The surface this antibody covers is a patch of loops and neighbouring strands, made largely of small and polar residues. It belongs to a spore coat protein U/FanG domain-containing protein from Sphingomonadales, and the sequence shown may be just one domain.

Target: MAFGQTASGVLTVEVTVVSTCSVGSGTLAFGTVDPATGTTAASRVNLNVTCTQGTPFSVGLSDGANATGTQRRMKGASQSQYLAYNLFQDSAGTQRFGNSVTAQRLVGQTGLGATANSIAVYGSIVAGQSAPADVYSDTVPITVYY

The binder is an antibody Fv, with a heavy chain (HC) and a light chain (LC).

Starting design: VH: QVQLVQSGAEVKKPGESVKVSCKASGYIFEIYYMHWVRQAPGQGLEWMGWILAAIDRTQYNEKFKGRVTITADKSTSTAYMELSSLRSEDTAVYYCAREKNEIWYWGQGTTVTVSS VL: DIQMTQSPSSLSASVGDRVTITCKASQNIGSYLAWYQQKPGKAPKLLISSATTLQSGVPSRFSGSGSGTDFTLTISSLQPEDFATYFCQQNHIVPYTFGQGTKVEIK

In silico complex, binder last:
């Protein structure tokens, strides 16, 4: 009893999933402050970083557009006057959030796929500064390393 | 290296508008002020305003407020200055300039001629 | 608005001369003062920022001094290529304003 002839082969099906990251913008607002007081103004923002599941990454923050040396400054909109401020990885202000050296980057992050990692950025205005009334701002590029 | 390349010369009639472009390269476009300055023939320089594209903020010289609009397109790293209701005294060379820590880098200029 | 007044409006000098151009602000601008050189048909070229800071690539014969309201640009030994118009600019308070210019002619 003949069962007929057969031929067989193997189809290999594959896909490559590459690691990729993106970061959203944010605004850290100190509100209305009088920097001449002895009180340090503080604020916080969370940035959303989305990376492919399992992708390790670190985050660096530049010194901004207005830094002198490594000291971050905000620039007045109507006047060439500056307010010094700092950015930290922690609420206690012990770990600078920067990118001048690798040690200043936020590390230990792992991508969650479609779920963003929420990255806290803590800001403080240096107390005891003399500055005329104005709107002060700075722009700080964010870099995600993966 | 920083480069600011402006659009070509324009000839306009009174009452029309002109829009001058300034394409930037060699730096992070949106985080620095972009200024617009004009210079009438044989005259001094006159600041028109600035844009900070990262936060879409502008400031204008009140002399031009109501007639000047400064915009930017972050995706093309291009700033624009539009001046409306042109008059013959608006004939000038228009410059864009990027400011970083009080240091201005200037575009090549765009000649706008307003004549009947 | 801050008015910037330059003196003189023009001058003629010989190669090798010391040239001094002054700029007076109508109110205190600290050190937020720039000096520019402009040749016909060209964009302004920054020479001095922050009243005294010489820009890279600018010859050391150029120097700036002053603060507050009175500022000076000095060319210690005038060269033929220094034929140009010179402008001061305050960049302290908007609207930023420029001096009327000083035309330097070589005898």
């Amino acid at each position: 009893m003949a069962f007929g002839q057969t031929a067989s082969g193997v189809l290999t099906v594959e896909v490559t999933v590459v690691s990729t990251c993106s970061v959203g913008s944010g605004t850290l607002a100190f509100g209305t402050v009088d920097p001449a007081t002895g009180t340090t103004a503080a604020s916080r923002v969370n940035l959303n970083v989305t990376c492919t599941q399992g992708t390790p990454f670190s985050v660096g923050l530049s010194d901004g557009a207005n830094a002198t040396g490594t000291q971050r400054r905000m620039k007045g909109a109507s006047q060439s006057q500056y307010l010094a401020y700092n950015l930290f990885q922690d609420s206690a202000g012990t770990q600078r959030f920067g990118n001048s050296v690798t040690a200043q980057r936020l590390v230990g992050q792992t991508g969650l796929g479609a779920t963003a990692n929420s990255i806290a950025v803590y800001g403080s205005i240096v107390a005891g500064q003399s500055a005329p009334a104005d709107v002060y701002s700075d722009t700080v590029p964010i870099t995600v390393y993966y | 290296q920083v480069q600011l390349v402006q659009s070509g010369a324009e000839v306009k009639k009174p009452g029309e508008s002109v829009k001058v472009s300034c394409k930037a390269s060699g730096y992070i476009f949106e985080i620095y002020y972009m200024h617009w300055v004009r210079q009438a023939p044989g005259q001094g320089l006159e600041w028109m305003g600035w844009i900070l594209a990262a936060i879409d903020r502008t400031q204008y010289n009140e002399k031009f407020k109501g007639r000047v609009t400064i915009t930017a397109d972050k995706s093309t790293s291009t700033a624009y200055m539009e001046l409306s209701s042109l008059r013959s005294e608006d004939t000038a060379v228009y410059y864009c300039a990027r400011e970083k820590n009080e240091i201005w880098y200037w575009g090549q200029g765009t000649t706008v001629t307003v004549s009947s | 608005d801050i008015q910037m007044t330059q003196s003189p409006s023009s001058l003629s000098a010989s190669v090798g001369d010391r040239v001094t151009i002054t700029c007076k602000a109508s109110q205190n601008i600290g050190s937020y003062l720039a000096w520019y050189q402009q040749k016909p048909g060209k964009a302004p070229k920054l020479l001095i920022s922050s009243a005294t800071t010489l820009q890279s690539g600018v010859p050391s014969r150029f120097s700036g001094s002053g603060s507050g309201t009175d500022f000076t640009l000095t060319i210690s030994s005038l060269q033929p290529e220094d034929f140009a118009t010179y402008f001061c600019q305050q960049n302290h308070i908007v609207p930023y304003t420029f001096g009327q210019g000083t035309k330097v002619e070589i005898k």

Every structure and binding outcome here is computed, and nothing has been measured. Numbering is sequential along each chain, and residues without an HC or LC label belong to the target unless they are the one being substituted. Each round tests a substitution on the running best.

## Round 1: HC W50→I

HC W50, in CDR-H2, rests against the target's A77. Is this binder improved by HC W50→I?

It appears not; predicted binding worsens. The complex has no reliable modelled arrangement, so the new contacts are unknown. Isoleucine may be too short to replace an aromatic ring here.

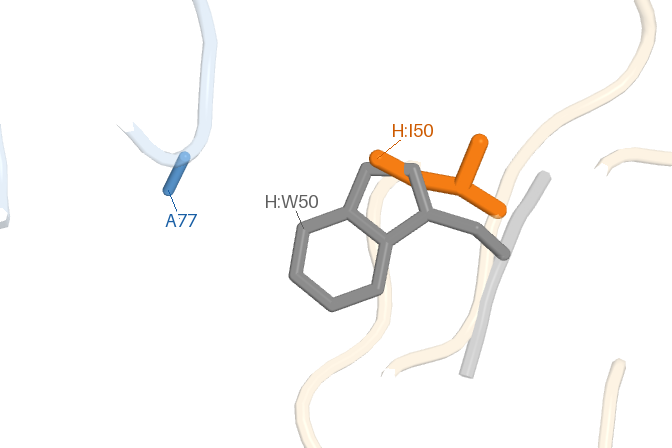
HC W50→I beside target A77, with the old side chain gray, the new one orange and target residues blue. In every panel, a dashed line is a polar contact in that particular model; the text follows the consensus of the predictions, so the two can differ.

## Round 2: HC R57→K

HC R57, also in CDR-H2, only grazes V135 and S137. What would you expect HC R57→K to do to binding, if anything?

Probably weaken it, the prediction says. Again the complex cannot be placed with confidence. Lysine keeps the charge, so arginine's reach or broad hydrogen-bonding tip may matter, though its faint contacts don't establish that.

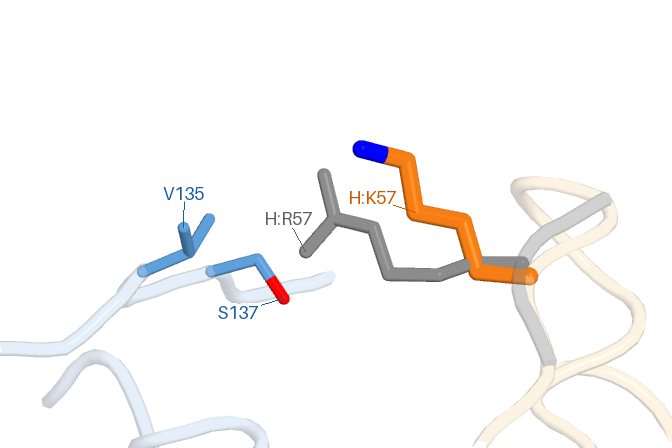
HC R57→K with target V135 and S137.

## Round 3: LC Y32→K

LC Y32, in CDR-L1, lies against S80 and hydrogen-bonds to its backbone. Is LC Y32→K predicted to gain affinity?

Yes, computed affinity improves greatly, and this becomes the running best. Lysine keeps both interactions with S80, while HC I28 loses contact with P141. A flexible, charged donor may suit the backbone better than a rigid ring, but the contacts don't explain so large a gain.

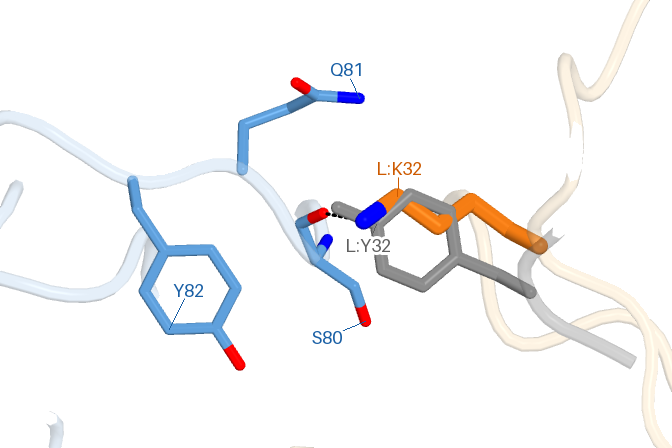
LC Y32→K with target S80, Q81 and Y82.

## Round 4: HC Y32→W

HC Y32, in CDR-H1, sits against A65. Does HC Y32→W improve the binder?

It appears not; predicted binding is far worse. Tryptophan still meets A65, but HC I31 loses that contact and HC N101 loses its hydrogen bond to the A67 backbone. Meanwhile, the HC I31 backbone bonds to T139, and HC L52 settles against that threonine. The larger ring seems to shift the fit at the expense of the A65–A67 loop.

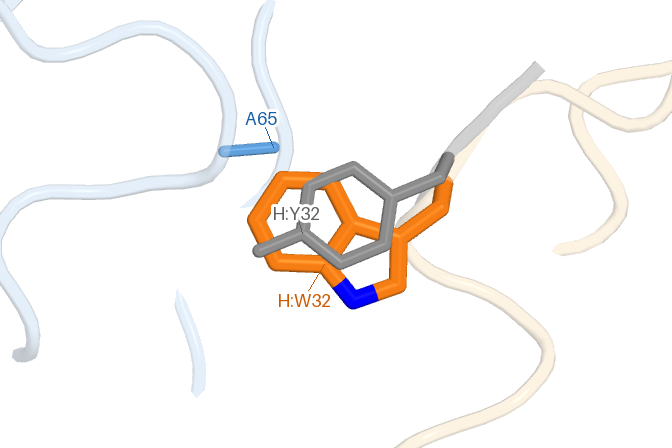
HC Y32→W beside target A65.

## Round 5: LC K32→L

LC K32 touches S80 and hydrogen-bonds to its backbone. What should LC K32→L do to binding?

Probably weaken it, going by the model. Leucine only brushes S80 and Q81, and the hydrogen bond is gone. Tyrosine and lysine can both donate one, which suggests this position needs a long side chain with a polar tip.

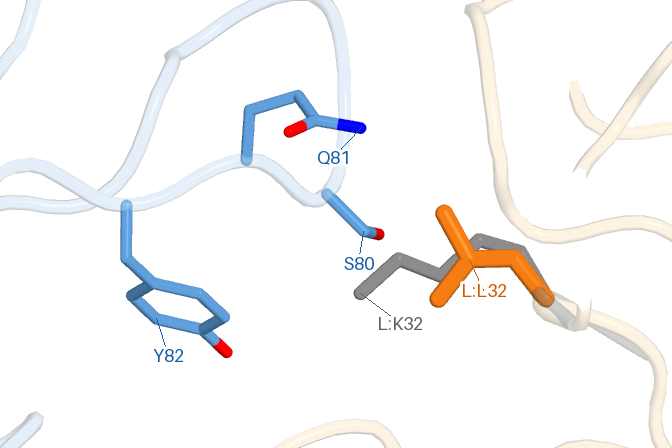
LC K32→L with target S80, Q81 and Y82.

## Round 6: LC H92→Y

LC H92, in CDR-L3, forms a backbone-to-backbone hydrogen bond with S80. Would the model call LC H92→Y a gain in affinity?

No, predicted affinity is about the same, so histidine stays. Tyrosine keeps the bond, and a main-chain interaction probably cares little which ring is attached.

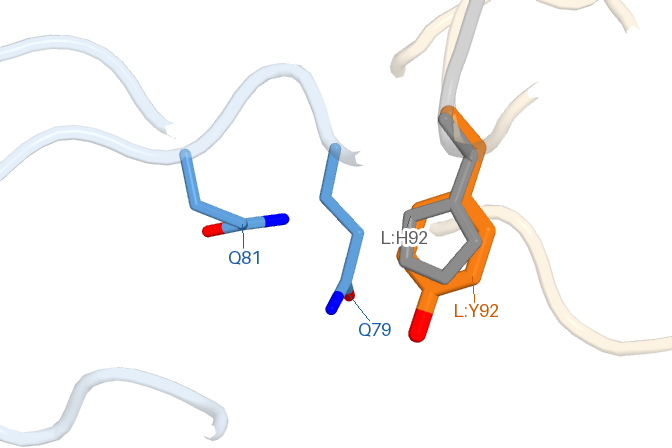
LC H92→Y near target Q79 and Q81.

## Round 7: HC Q59→W

HC Q59, in CDR-H2, makes only glancing contact with A77 and S78. Is the binder better with HC Q59→W?

It appears so; predicted binding improves, and tryptophan joins the running best. It lies against both residues, and HC I28 regains its contact with P141. These small target side chains leave the loop accessible, so a broad ring can probably cover surface that glutamine left open.

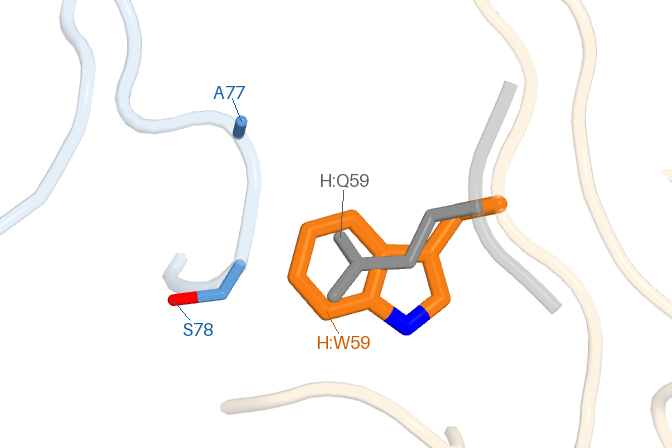
HC Q59→W with target A77 and S78.

## Round 8: HC I31→V

HC I31, in CDR-H1, nestles against A65, T139 and P141. How would you expect binding to respond to HC I31→V?

Probably hardly at all; the prediction is about level, and isoleucine stays. Valine loses A65 but keeps T139 and P141. Its backbone gains a hydrogen bond to T139, which HC L52 now touches too, so gains and losses may cancel.

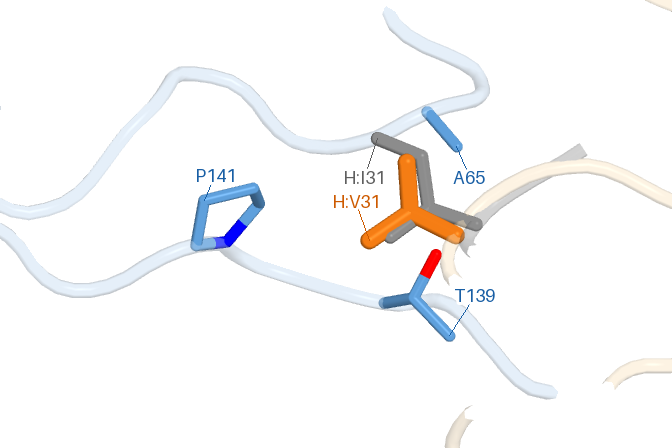
HC I31→V with target A65, T139 and P141.

## Round 9: LC Y96→F

LC Y96, in CDR-L3, hydrogen-bonds to S80. Does LC Y96→F raise predicted affinity?

No, computed affinity is essentially unchanged, and tyrosine is kept. Without the hydroxyl, phenylalanine loses the bond and only skims S80. That bond apparently adds little, perhaps because water is an equally good partner.

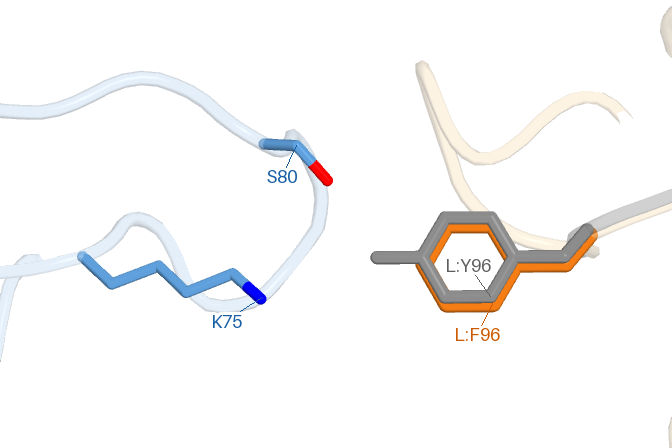
LC Y96→F with target K75 and S80.

## Round 10: HC A54→P

HC A54, in CDR-H2, rests on T139. Is this binder improved by HC A54→P?

It appears not; modelled binding worsens. Proline still touches T139, which also gains contact with HC L52 and a hydrogen bond from the HC I31 backbone. These additions don't explain the decline. Proline restricts the backbone and lacks an amide hydrogen, so it may strain the loop.

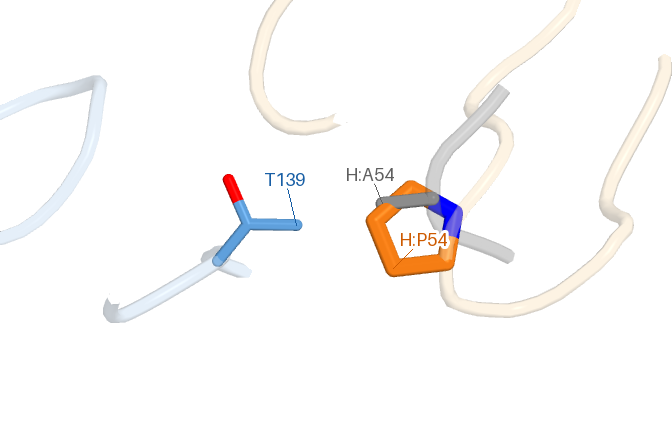
HC A54→P beside target T139.

## Round 11: HC E102→H

HC E102, in CDR-H3, hydrogen-bonds to Y82. What do you expect from HC E102→H?

Probably much weaker binding, according to the prediction. Histidine presses against S80 and Y82, but the hydrogen bond disappears. A carboxylate is a strong acceptor for a tyrosine hydroxyl, and simple contact seems a poor replacement. Losing the negative charge may also contribute.

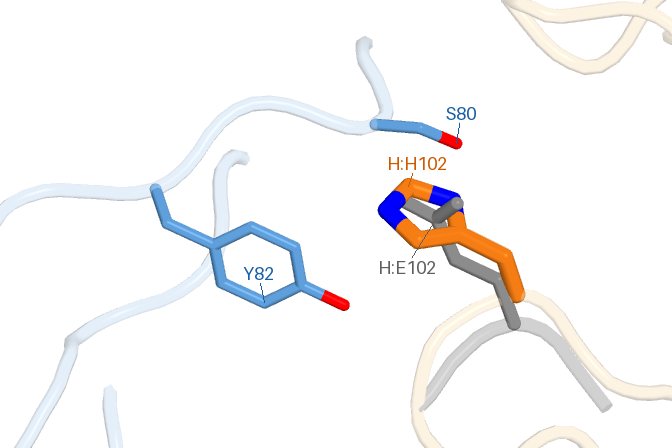
HC E102→H with target S80 and Y82.

## Round 12: HC W50→Y

HC W50 still leans on A77. Is HC W50→Y a gain-of-affinity substitution in the model?

Yes, predicted affinity improves, giving a new running best. Tyrosine hydrogen-bonds to the A77 backbone, while HC R57 now meets A77 and hydrogen-bonds to S137. Given isoleucine's earlier result, the position seems to favor an aromatic ring, and the slimmer, hydroxyl-tipped one may also give the arginine room.

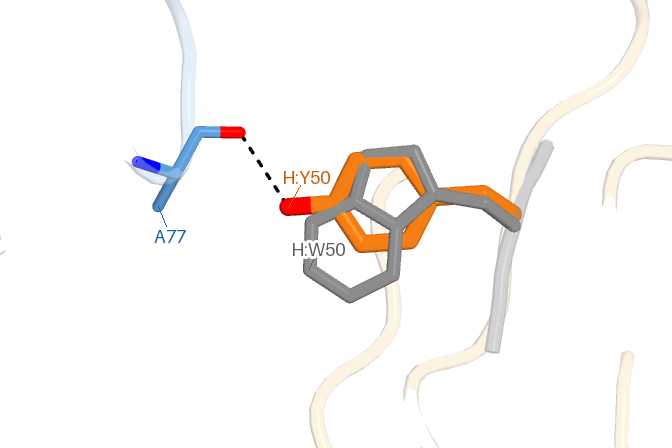
HC W50→Y beside target A77.

## Round 13: HC A54→S

HC A54 remains in contact with T139. Does HC A54→S make a better binder?

It appears not; predicted binding barely moves, so alanine stays. Serine keeps the contact and adds a hydrogen bond to T139, which may only repay the cost of shedding water. Unlike proline, both small residues leave the backbone free to adjust.

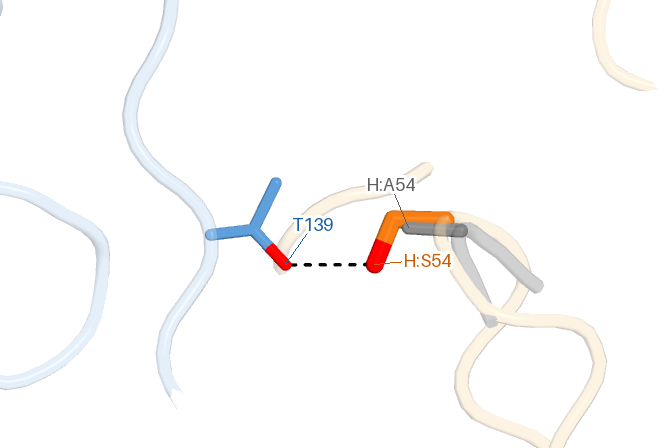
HC A54→S beside target T139.

## Round 14: HC Y32→V

HC Y32 lies against A65. What would HC Y32→V do to binding?

Probably weaken it, the model suggests. Valine makes no lasting contact with the target. Together with the tryptophan result, this points to a size requirement: tyrosine reaches A65 without disturbing its neighbours.

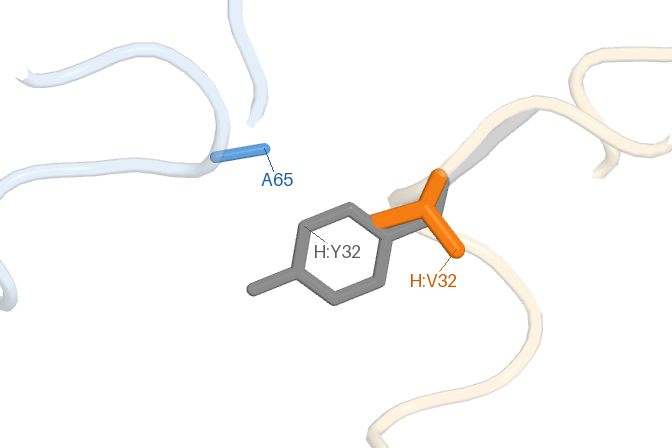
HC Y32→V near target A65.

## Round 15: LC V94→I

LC V94, in CDR-L3, touches S78 and shares a backbone-to-backbone hydrogen bond with it. Is affinity expected to rise with LC V94→I?

No, predicted affinity is about the same, and valine stays. Isoleucine preserves both interactions, and its extra carbon seems to find nothing more to hold.

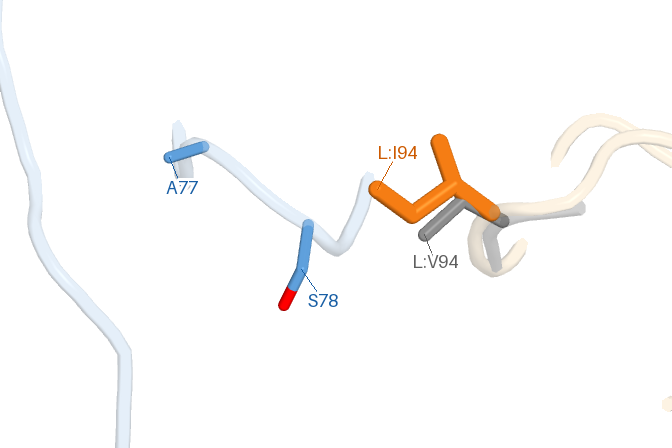
LC V94→I with target A77 and S78.

## What this target wants

The best design carries LC Y32→K, HC Q59→W and HC W50→Y. It is predicted to bind far better than the start, with a confidently modelled interface.

Final design: VH: QVQLVQSGAEVKKPGESVKVSCKASGYIFEIYYMHWVRQAPGQGLEWMGYILAAIDRTWYNEKFKGRVTITADKSTSTAYMELSSLRSEDTAVYYCAREKNEIWYWGQGTTVTVSS VL: DIQMTQSPSSLSASVGDRVTITCKASQNIGSKLAWYQQKPGKAPKLLISSATTLQSGVPSRFSGSGSGTDFTLTISSLQPEDFATYFCQQNHIVPYTFGQGTKVEIK

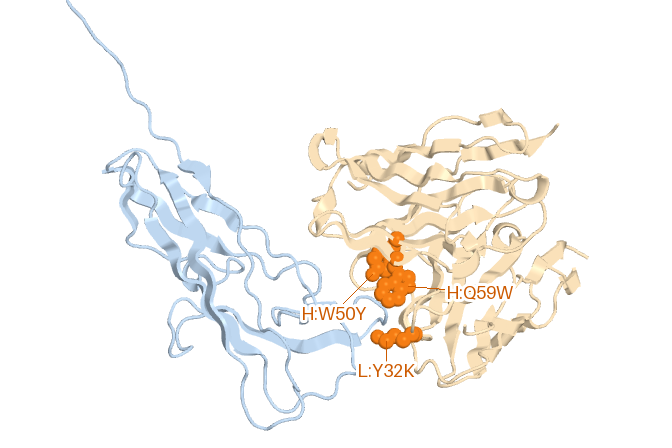
The final complex, with the target pale blue, the binder pale orange and side chains that differ from the start shown as orange spheres.

The predictions favor a close grip on the target's A77–S80 loop, much of it through that loop's backbone. They prefer a long hydrogen-bond donor at LC 32, with lysine the best tried, a hydroxyl-bearing ring at HC 50 and a broad aromatic at HC 59. CDR-L3 adds main-chain bonds, and it tolerates conservative changes at LC 92, 94 and 96.

Around that loop, they favor glutamate at HC 102 for Y82, arginine at HC 57 by S137, and tyrosine at HC 32 for A65. Near T139, isoleucine or valine suits HC 31, and alanine or serine suits HC 54. HC E99 forms a salt bridge with K75 and HC N101 bonds to the A67 backbone, though neither was varied.

The computed results argue against aliphatic replacements at HC 50, HC 32 and LC 32, and against tryptophan at HC 32, proline at HC 54, lysine at HC 57 and histidine at HC 102. Extra contacts alone are no guide: those gained at T139 never came with better predicted binding.